# Nanobody substitutions against RusA

The target was the crossover junction endodeoxyribonuclease RusA from Pseudomonas sp. RIT 411.

Target sequence: MTEILLPWPPSNNTYYRRVGAKTLISEKGRQYTRVVTQLCVVAKLARRDGRLQVVITACPPDRRQRDLDNMLKGLLDALTHGGAWIDDSQIDDLRIVRGPVTAGGTVSIQIEEISA

Starting nanobody sequence: DVQLVESGGGLVQPGGSLRLSCAASESIFLKGDNAWYRQGPGEQRELVAVIMPNGSTQYADSVKGRFTISRDNAKNMVYLLMSNLRPEDTAVYYCNRLGQEPWGQGTQVTVSS

Backbone model:
Amino acid sequence: MTEILLPWPPSNNTYYRRVGAKTLISEKGRQYTRVVTQLCVVAKLARRDGRLQVVITACPPDRRQRDLDNMLKGLLDALTHGGAWIDDSQIDDLRIVRGPVTAGGTVSIQIEEISA
Amino acid sequence: DVQLVESGGGLVQPGGSLRLSCAASESIFLKGDNAWYRQGPGEQRELVAVIMPNGSTQYADSVKGRFTISRDNAKNMVYLLMSNLRPEDTAVYYCNRLGQEPWGQGTQVTVSS
């Protein structure tokens, strides 16, 4: 099992920007992806080619009401670009749970290979 | 705009210790994630240590067990305590919020006999 701790991600609406019919990564999304890439290097994540279980614990920065998945697509895209896995299609078991309020917010990512 | 001033660098022998300091102009800087980076001669800047808002820390493997990042919110300071220094730790050290720009001037650490 591999665990990595990340800063609170931008919401999907902030991570991406619509330009006509296209959806592009915003500047804030690129900045977050750079952070995730740096932290993946520090954690020495090795890309795996197997099937994955991924558990995300989202620890929000305050008690405001938030949909649990508001940042999920951007978060998974950043982790893919950062090298946590080869492609997010490898994820067969994805869980996101709400964690305790934490100053500044954080997300914990646990990655485990699934036995056949 | 937040101003960051790194200090505490110098020339030290292998095995020595230094404590780097990062002074922030506003306390809001220290409510987020804080990081130390370094850039050696001819190398790219690399992340060395991170302290998260909840106090959790993360370190590059090359410094794990030798370096300690800490924060003093009352003084608006972030620190990097470096122990058992090696020649490969020679670099300019920078503090910032994780992934943010721009960079300050940094503080030079030189580990040489």
């Amino acid at each position: 099992m591999t665990e990595i701790l990340l800063p609170w991600p931008p919401s999907n609406n902030t991570y991406y920007r619509r330009v006509g019919a296209k959806t592009l990564i915003s500047e804030k999304g690129r900045q977050y992806t750079r952070v995730v890439t740096q932290l993946c290097v520090v954690a020495k994540l090795a890309r795996r080619d197997g099937r994955l279980q991924v558990v995300i614990t989202a620890c929000p920065p305050d008690r405001r009401q938030r949909d649990l998945d508001n940042m999920l697509k951007g978060l998974l895209d950043a982790l893919t670009h950062g090298g946590a896995w080869i492609d997010d299609s490898q994820i067969d078991d994805l869980r996101i749970v709400r964690g305790p309020v934490t100053a500044g917010g954080t997300v914990s990512i646990q990655i485990e290979e699934i036995s056949a | 705009d937040v101003q960051l001033v790194e200090s505490g660098g110098g020339l030290v022998q292998p095995g020595g210790s230094l404590r780097l300091s990062c002074a922030a102009s506003e306390s809001i800087f220290l409510k987020g994630d804080n990081a130390w980076y370094r850039q050696g001669p001819g190398e790219q800047r690399e992340l060395v240590a991170v302290i998260m808002p909840n106090g959790s820390t993360q370190y590059a493997d090359s410094v794990k067990g030798r370096f300690t990042i800490s924060r003093d919110n009352a003084k608006n300071m972030v620190y990097l305590l470096m122990s058992n220094l090696r020649p490969e730790d020679t670099a300019v050290y920078y503090c910032n919020r994780l992934g943010q720009e721009p960079w300050g001037q940094g503080t030079q650490v030189t580990v040489s006999s």

The structures were modelled and the outcomes computed, so take every effect on binding as a prediction, not a measurement.

## 1. P53R+G99A

The first step made two substitutions in the nanobody, P53R+G99A (numbered sequentially along the chain), and it came out ahead of the starting design in the prediction.

In CDR2, R53 rested against target G104, just as the proline had. The clearer change came in CDR3. G99 had only grazed R34, V35 and Q38 on a target helix, whereas A99 packed against R34 and V35 and made a backbone hydrogen bond to target Q31. A methyl group adds nonpolar surface and restrains the backbone, which may have helped, though the two substitutions shared the credit. Both entered the running best.

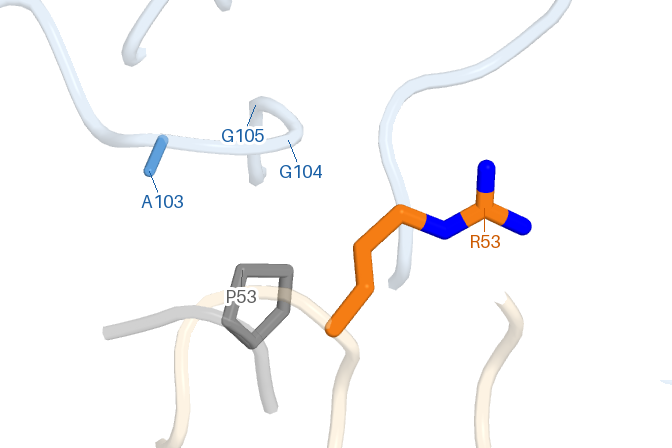
P53R near target A103, G104 and G105, with the old side chain in gray, the new one in orange and target residues in blue. These views use one predicted model apiece and draw its polar contacts as dashes; the description keeps to bonds found in a majority of the models.

## 2. N54Y+L98I

With N54Y+L98I, computed binding went down sharply, and the running best stood.

Binder N54 had leaned on T102 in a target loop, and binder L98 on the helical target residues V35 and L39. The variant could not be placed reliably, so there were no new contacts to read. Tyrosine is much bulkier than asparagine, and isoleucine branches closer to the backbone than leucine. Either could have spoiled the fit.

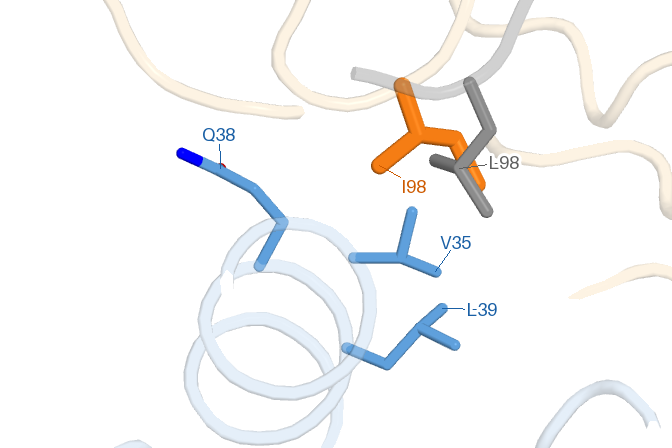
L98I beside target V35, Q38 and L39.

## 3. R53M+N54L

Next came R53M+N54L, which finished far behind in the prediction and was dropped.

Here two polar neighbours in CDR2 both became hydrophobic. R53 had touched target G104 and N54 had touched target T102, but the position of the new design was uncertain. Leucine may have been a poor partner for a loop offering mostly backbone and small side chains, although no contacts could confirm that.

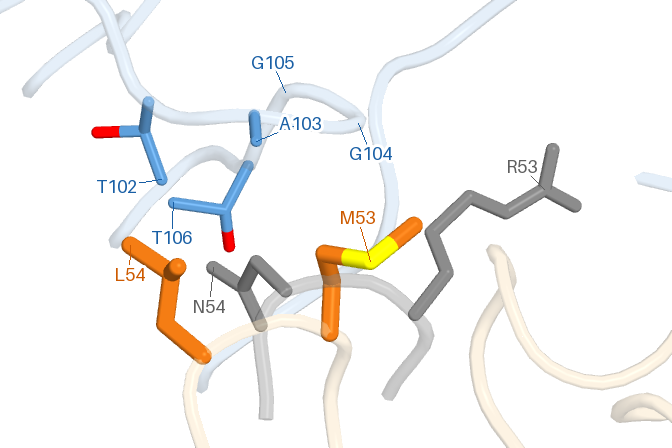
R53M+N54L along the target stretch from T102 to T106.

## 4. N54D+Q100E

N54D+Q100E sent computed binding down, and neither substitution was kept.

Think of this pair as a change of charge with little change of shape. Two amides became acids, one formerly against target T102 and the other at the fringe of target Q31. The model settled on no dependable arrangement. One possible cost was that carboxylates give up their surrounding water less readily than amides do.

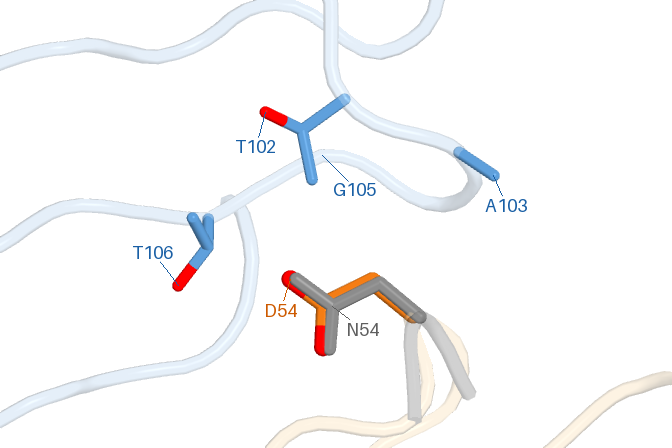
N54D near target T102, A103, G105 and T106, with the variant laid onto the earlier design's pose.

## 5. N54S+Q58I

Then came N54S+Q58I, and computed binding went up by a large margin. This became the running best.

You might expect strong new contacts, yet they were faint. Binder position 54 traded its packing on target T102 for light touches on T102, A103 and T106. Binder Q58 had hydrogen-bonded to the backbone of target L5, whereas I58 merely brushed L5, L39 and V42. Perhaps a small polar residue suited the loop and isoleucine suited that nonpolar patch, but the contacts did not explain the size of the gain or say which substitution supplied it.

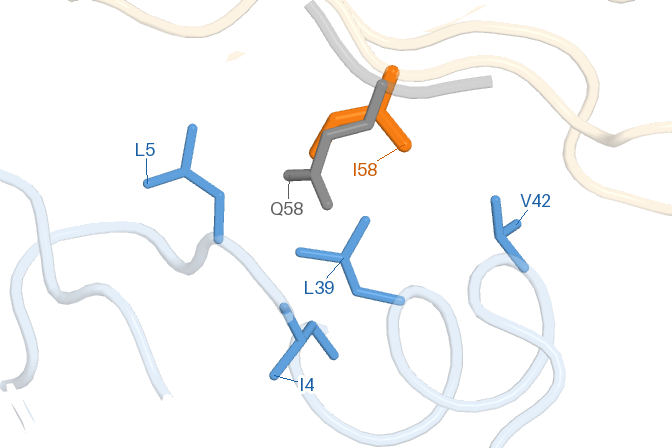
Q58I among target I4, L5, L39 and V42.

## 6. D33E+I58P

The pair D33E+I58P came out far behind the new running best in the prediction and was discarded.

Locally, little seemed amiss. In CDR1, E33 lay against target P7 as D33 had, and P58 packed on target L39 in place of isoleucine's glancing contacts. The losses appeared over in CDR3, where L98 left target L39, and A99 lost both its hydrogen bond to target Q31 and its packing on V35. The longer acid or the rigid proline may have shifted how the nanobody sat.

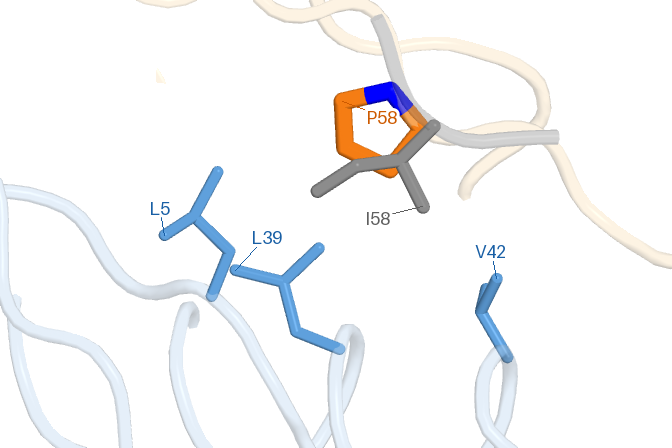
I58P with target L5, L39 and V42.

## 7. Y59R+A99V

Computed binding went down with Y59R+A99V, leaving the running best in place.

At CDR2 position 59, arginine skimmed target V42 just as tyrosine had. Binder V99 packed against target Q31, but gave up alanine's hydrogen bond to it and the contacts with R34 and V35. A new backbone hydrogen bond from binder L98 to target Q38 evidently did not compensate. The branched valine may have changed how CDR3 met the helix.

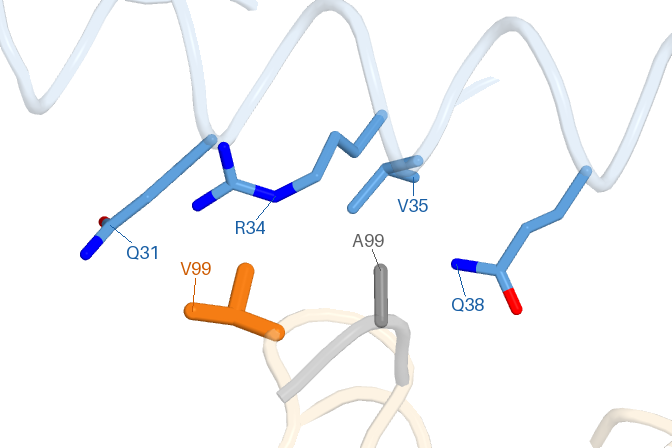
A99V next to target Q31, R34, V35 and Q38.

## 8. Y59S+L98Y

Y59S+L98Y fell a long way behind in the prediction and was not carried forward.

This step removed a ring from the edge of the interface, near target V42, and put one where binder L98 had met target V35 and L39. No trustworthy complex emerged. A large ring tipped with a hydroxyl could have been awkward on that aliphatic surface, though losing binder Y59 could also have mattered.

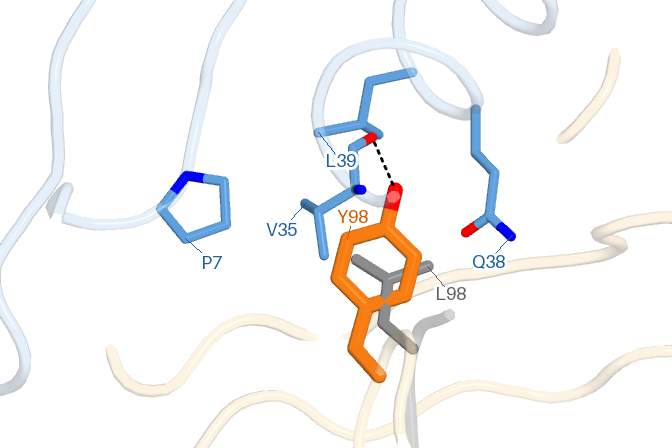
L98Y with target P7, V35, Q38 and L39.

## 9. I58K+A99R

With I58K+A99R, computed binding dropped steeply, so the running best was unchanged.

Both substitutions brought in long, positively charged side chains. The variant's placement was unreliable, but consider the old surroundings. Binder I58 had been near the hydrophobic target residues L5, L39 and V42, and binder A99 had lain against target R34. Charge on a greasy patch and arginine beside arginine were both plausible penalties.

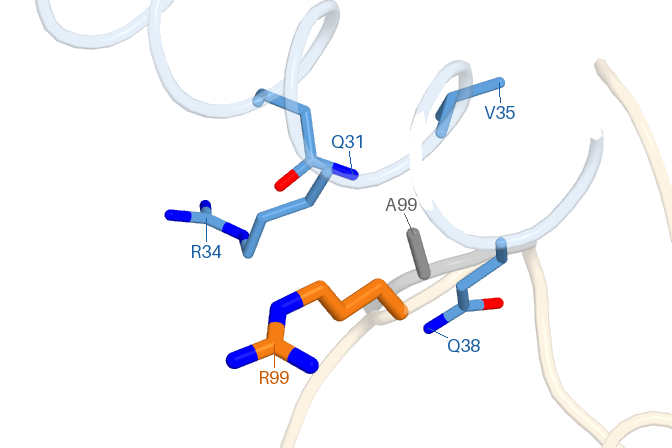
A99R near target Q31, R34, V35 and Q38, with the variant superimposed on the earlier design's pose.

## 10. L98G+A99P

The prediction put L98G+A99P far behind, and the pair was set aside.

Glycine removed the side chain that had covered target V35 and L39. Proline, which has no backbone NH and few available conformations, replaced the alanine whose backbone had bonded to target Q31. CDR3 may have lost both its packing and its shape, although the modelled complex was too uncertain to show it.

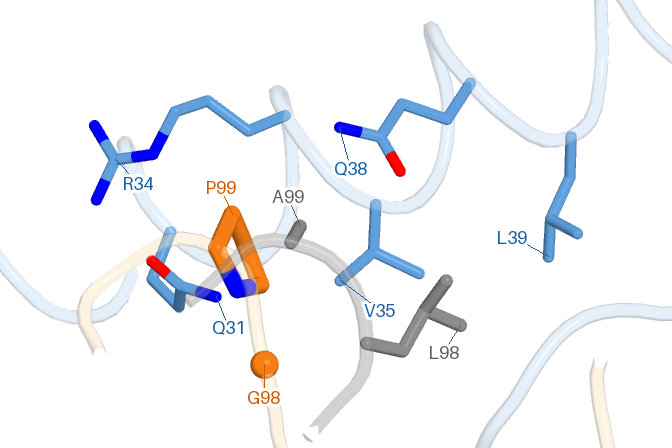
L98G+A99P overlaid on the earlier design's pose, beside target Q31, R34, V35, Q38 and L39.

## 11. L98I+A99L

At the same two positions, L98I+A99L took computed binding far down and was rejected.

Both residues stayed hydrophobic, yet the earlier contacts with target Q31, R34, V35 and L39 gave way to no well-defined binding mode. This suggested that the helix needed a particular shape as well as nonpolar surface. L98I had now appeared in two large losses, though never alone.

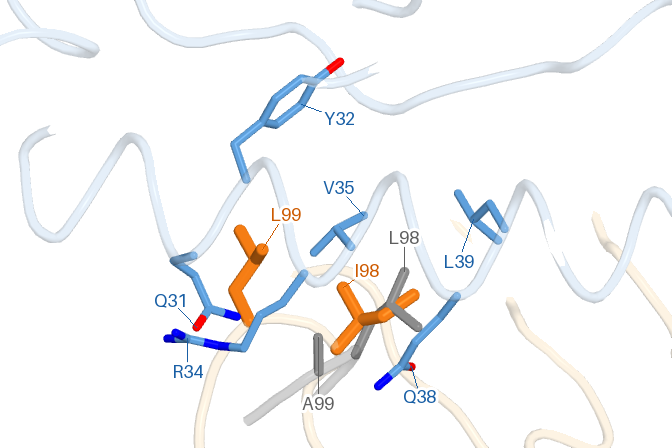
L98I+A99L placed on the earlier design's pose, near target Q31, R34, V35, Q38 and L39.

## 12. Y59L+L98T

Y59L+L98T came out far behind in the prediction, and again the running best held.

Binder Y59 had made only marginal contact with target V42, while L98 had sat against target V35 and L39. Threonine is shorter and more polar than leucine, so it probably covered those residues less well. With no credible placement for the variant, the blame could not be divided.

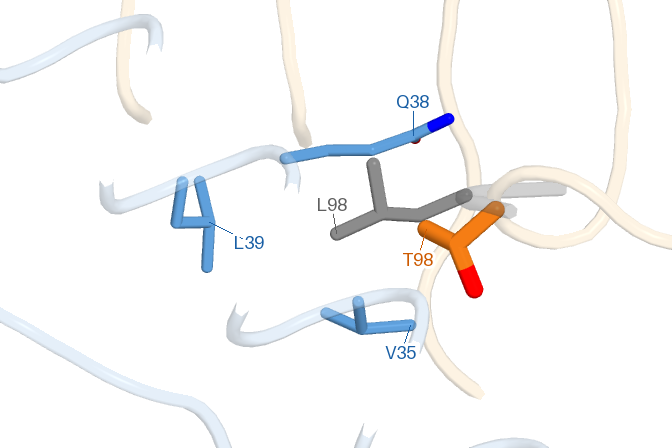
L98T beside target V35, Q38 and L39.

## 13. S54G+L98F

For S54G+L98F, computed binding went down, and neither substitution was retained.

Binder F98 kept target V35 and L39 and added Q38, while binder I58 gained packing on target L5. Binder G54 grazed target A103 and G104, where serine had grazed T102, A103 and T106. Notice that the added contacts did not account for the outcome. Glycine may have loosened CDR2, or the ring may have fitted less comfortably than leucine.

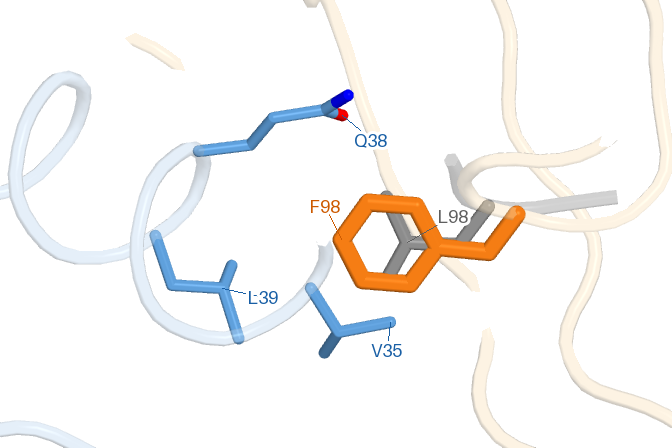
L98F with target V35, Q38 and L39.

## 14. R53Q+S54E

Back in CDR2, R53Q+S54E landed far behind in the prediction and went no further.

R53 had rested on target G104, and S54 had lain lightly along target T102, A103 and T106. Their replacements could not be located with confidence. Every residue larger than serine substituted at binder position 54 had now been part of a losing pair, which hinted at limited room beside this loop.

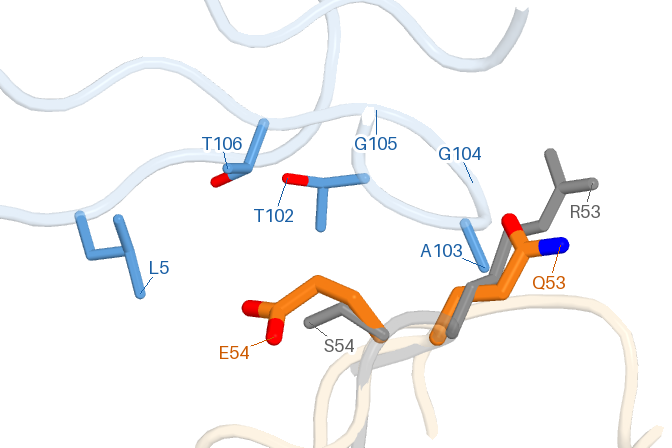
R53Q+S54E near target L5 and the stretch from T102 to T106.

## 15. L98W+A99V

L98W+A99V brought a large fall in computed binding, so the running best stayed.

The contacts looked generous. Binder W98 kept target V35 and L39, reached P7 and hydrogen-bonded to Q38. Binder V99 packed against target Q31, R34 and V35. As in step 7, however, the valine lacked alanine's backbone hydrogen bond to Q31. That loss, or strain from the added bulk, may have contributed, but the contacts alone did not explain so large a fall.

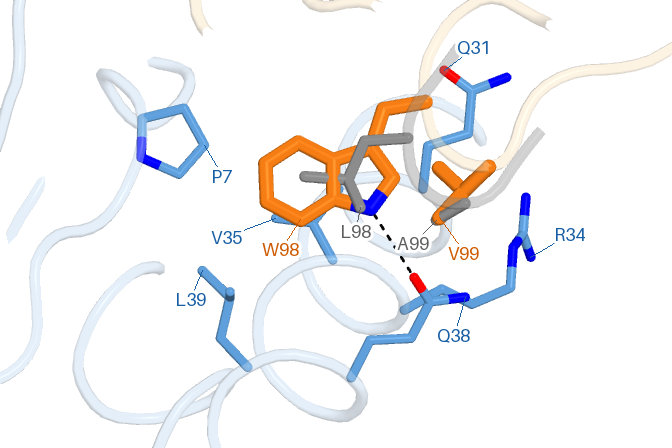
L98W+A99V among target P7, Q31, R34, V35, Q38 and L39.

## 16. G32N+R53I

G32N+R53I came out ahead in the prediction and became the running best.

Position 32 in CDR1 made no lasting contact with the target as either glycine or asparagine. In CDR2, I53 kept arginine's contact with target G104 and added A103, while elsewhere binder L98 lost its packing on target L39. A compact hydrophobic side chain plausibly lay well against those small loop residues, but an indirect contribution from N32 could not be excluded.

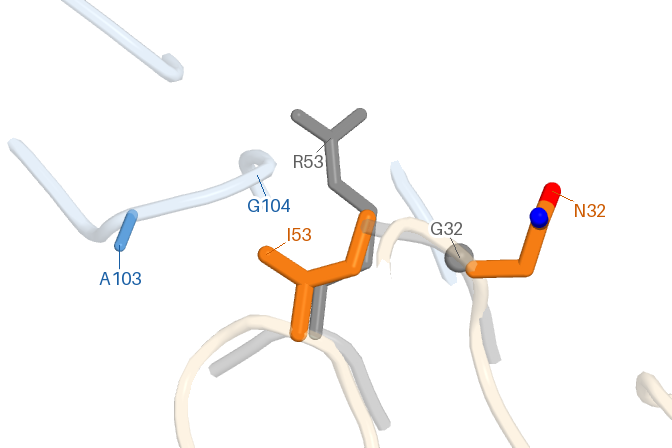
G32N+R53I, shown with target A103 and G104.

## 17. D33L+M52F

Against that design, D33L+M52F lowered computed binding and was not kept.

Binder L33 packed on target P7, which D33 had by then only brushed. Binder F52 retained methionine's contacts with target strand residues L5, P7 and T106 and added L6. Meanwhile, binder A99 lost its hydrogen bond to target Q31 and its packing on R34 and V35. Closer contact with the strand apparently came at the expense of the helix.

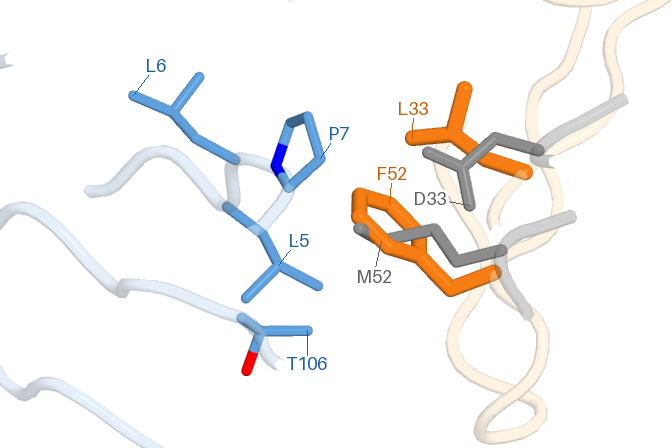
D33L+M52F beside target L5, L6, P7 and T106.

## 18. L30S+M52F

With L30S+M52F, computed binding stayed about level, and the running best was retained.

Neither leucine nor serine at CDR1 position 30 engaged the target consistently. Binder F52 kept target L5 and P7 and exchanged T106 for L6. So phenylalanine seemed tolerable here, which cast suspicion on D33L in step 17, although neither step tested M52F alone.

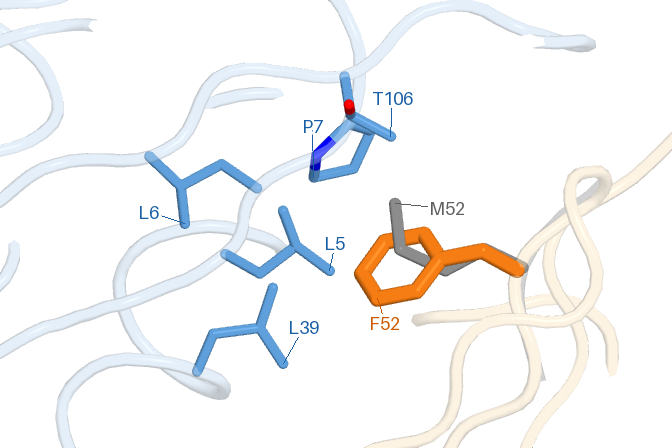
M52F with target L5, L6, P7, L39 and T106.

## The resulting design and its lessons

The overall best was the design from step 16, which came out far ahead of the start in the prediction. It carried G32N+P53I+N54S+Q58I+G99A, with position 53 having passed through arginine on the way.

Final nanobody sequence: DVQLVESGGGLVQPGGSLRLSCAASESIFLKNDNAWYRQGPGEQRELVAVIMISGSTIYADSVKGRFTISRDNAKNMVYLLMSNLRPEDTAVYYCNRLAQEPWGQGTQVTVSS

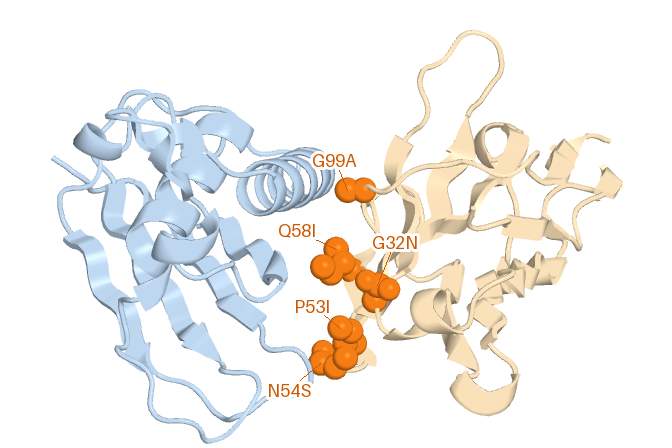
The whole final complex, with the target in pale blue, the binder in pale orange and the side chains that differ from the start as orange spheres.

So what did this target want? In the confidently modelled final interface, one side of the nanobody followed the target helix. Binder L98 met target V35, and binder A99 met R34 and V35 while its backbone bonded to Q31. The predictions favored leucine and alanine in these two places. The framework contributed too: Y37 packed against and hydrogen-bonded to target Q38, L47 touched target Q38 and V42, and D61 lay against target K44. Those three binder positions were never varied.

CDR2 covered the target's strands and loop. There the predictions favored methionine or phenylalanine at 52 against target L5 and P7, isoleucine at 53 against target A103 and G104, and isoleucine at 58 against target L5. At 54 they favored the small, polar serine, which ended up in a backbone-to-backbone hydrogen bond with target A103.

As for what to avoid, remember that all substitutions came in pairs. With that caution, the predictions went against replacing binder L98, D33 or Y59, going larger than alanine at 99, putting bulk or negative charge at 54, and putting proline or lysine at 58. They favored modest, well-fitted side chains that preserved the backbone hydrogen bond to target Q31 over larger ones that simply touched more of the target.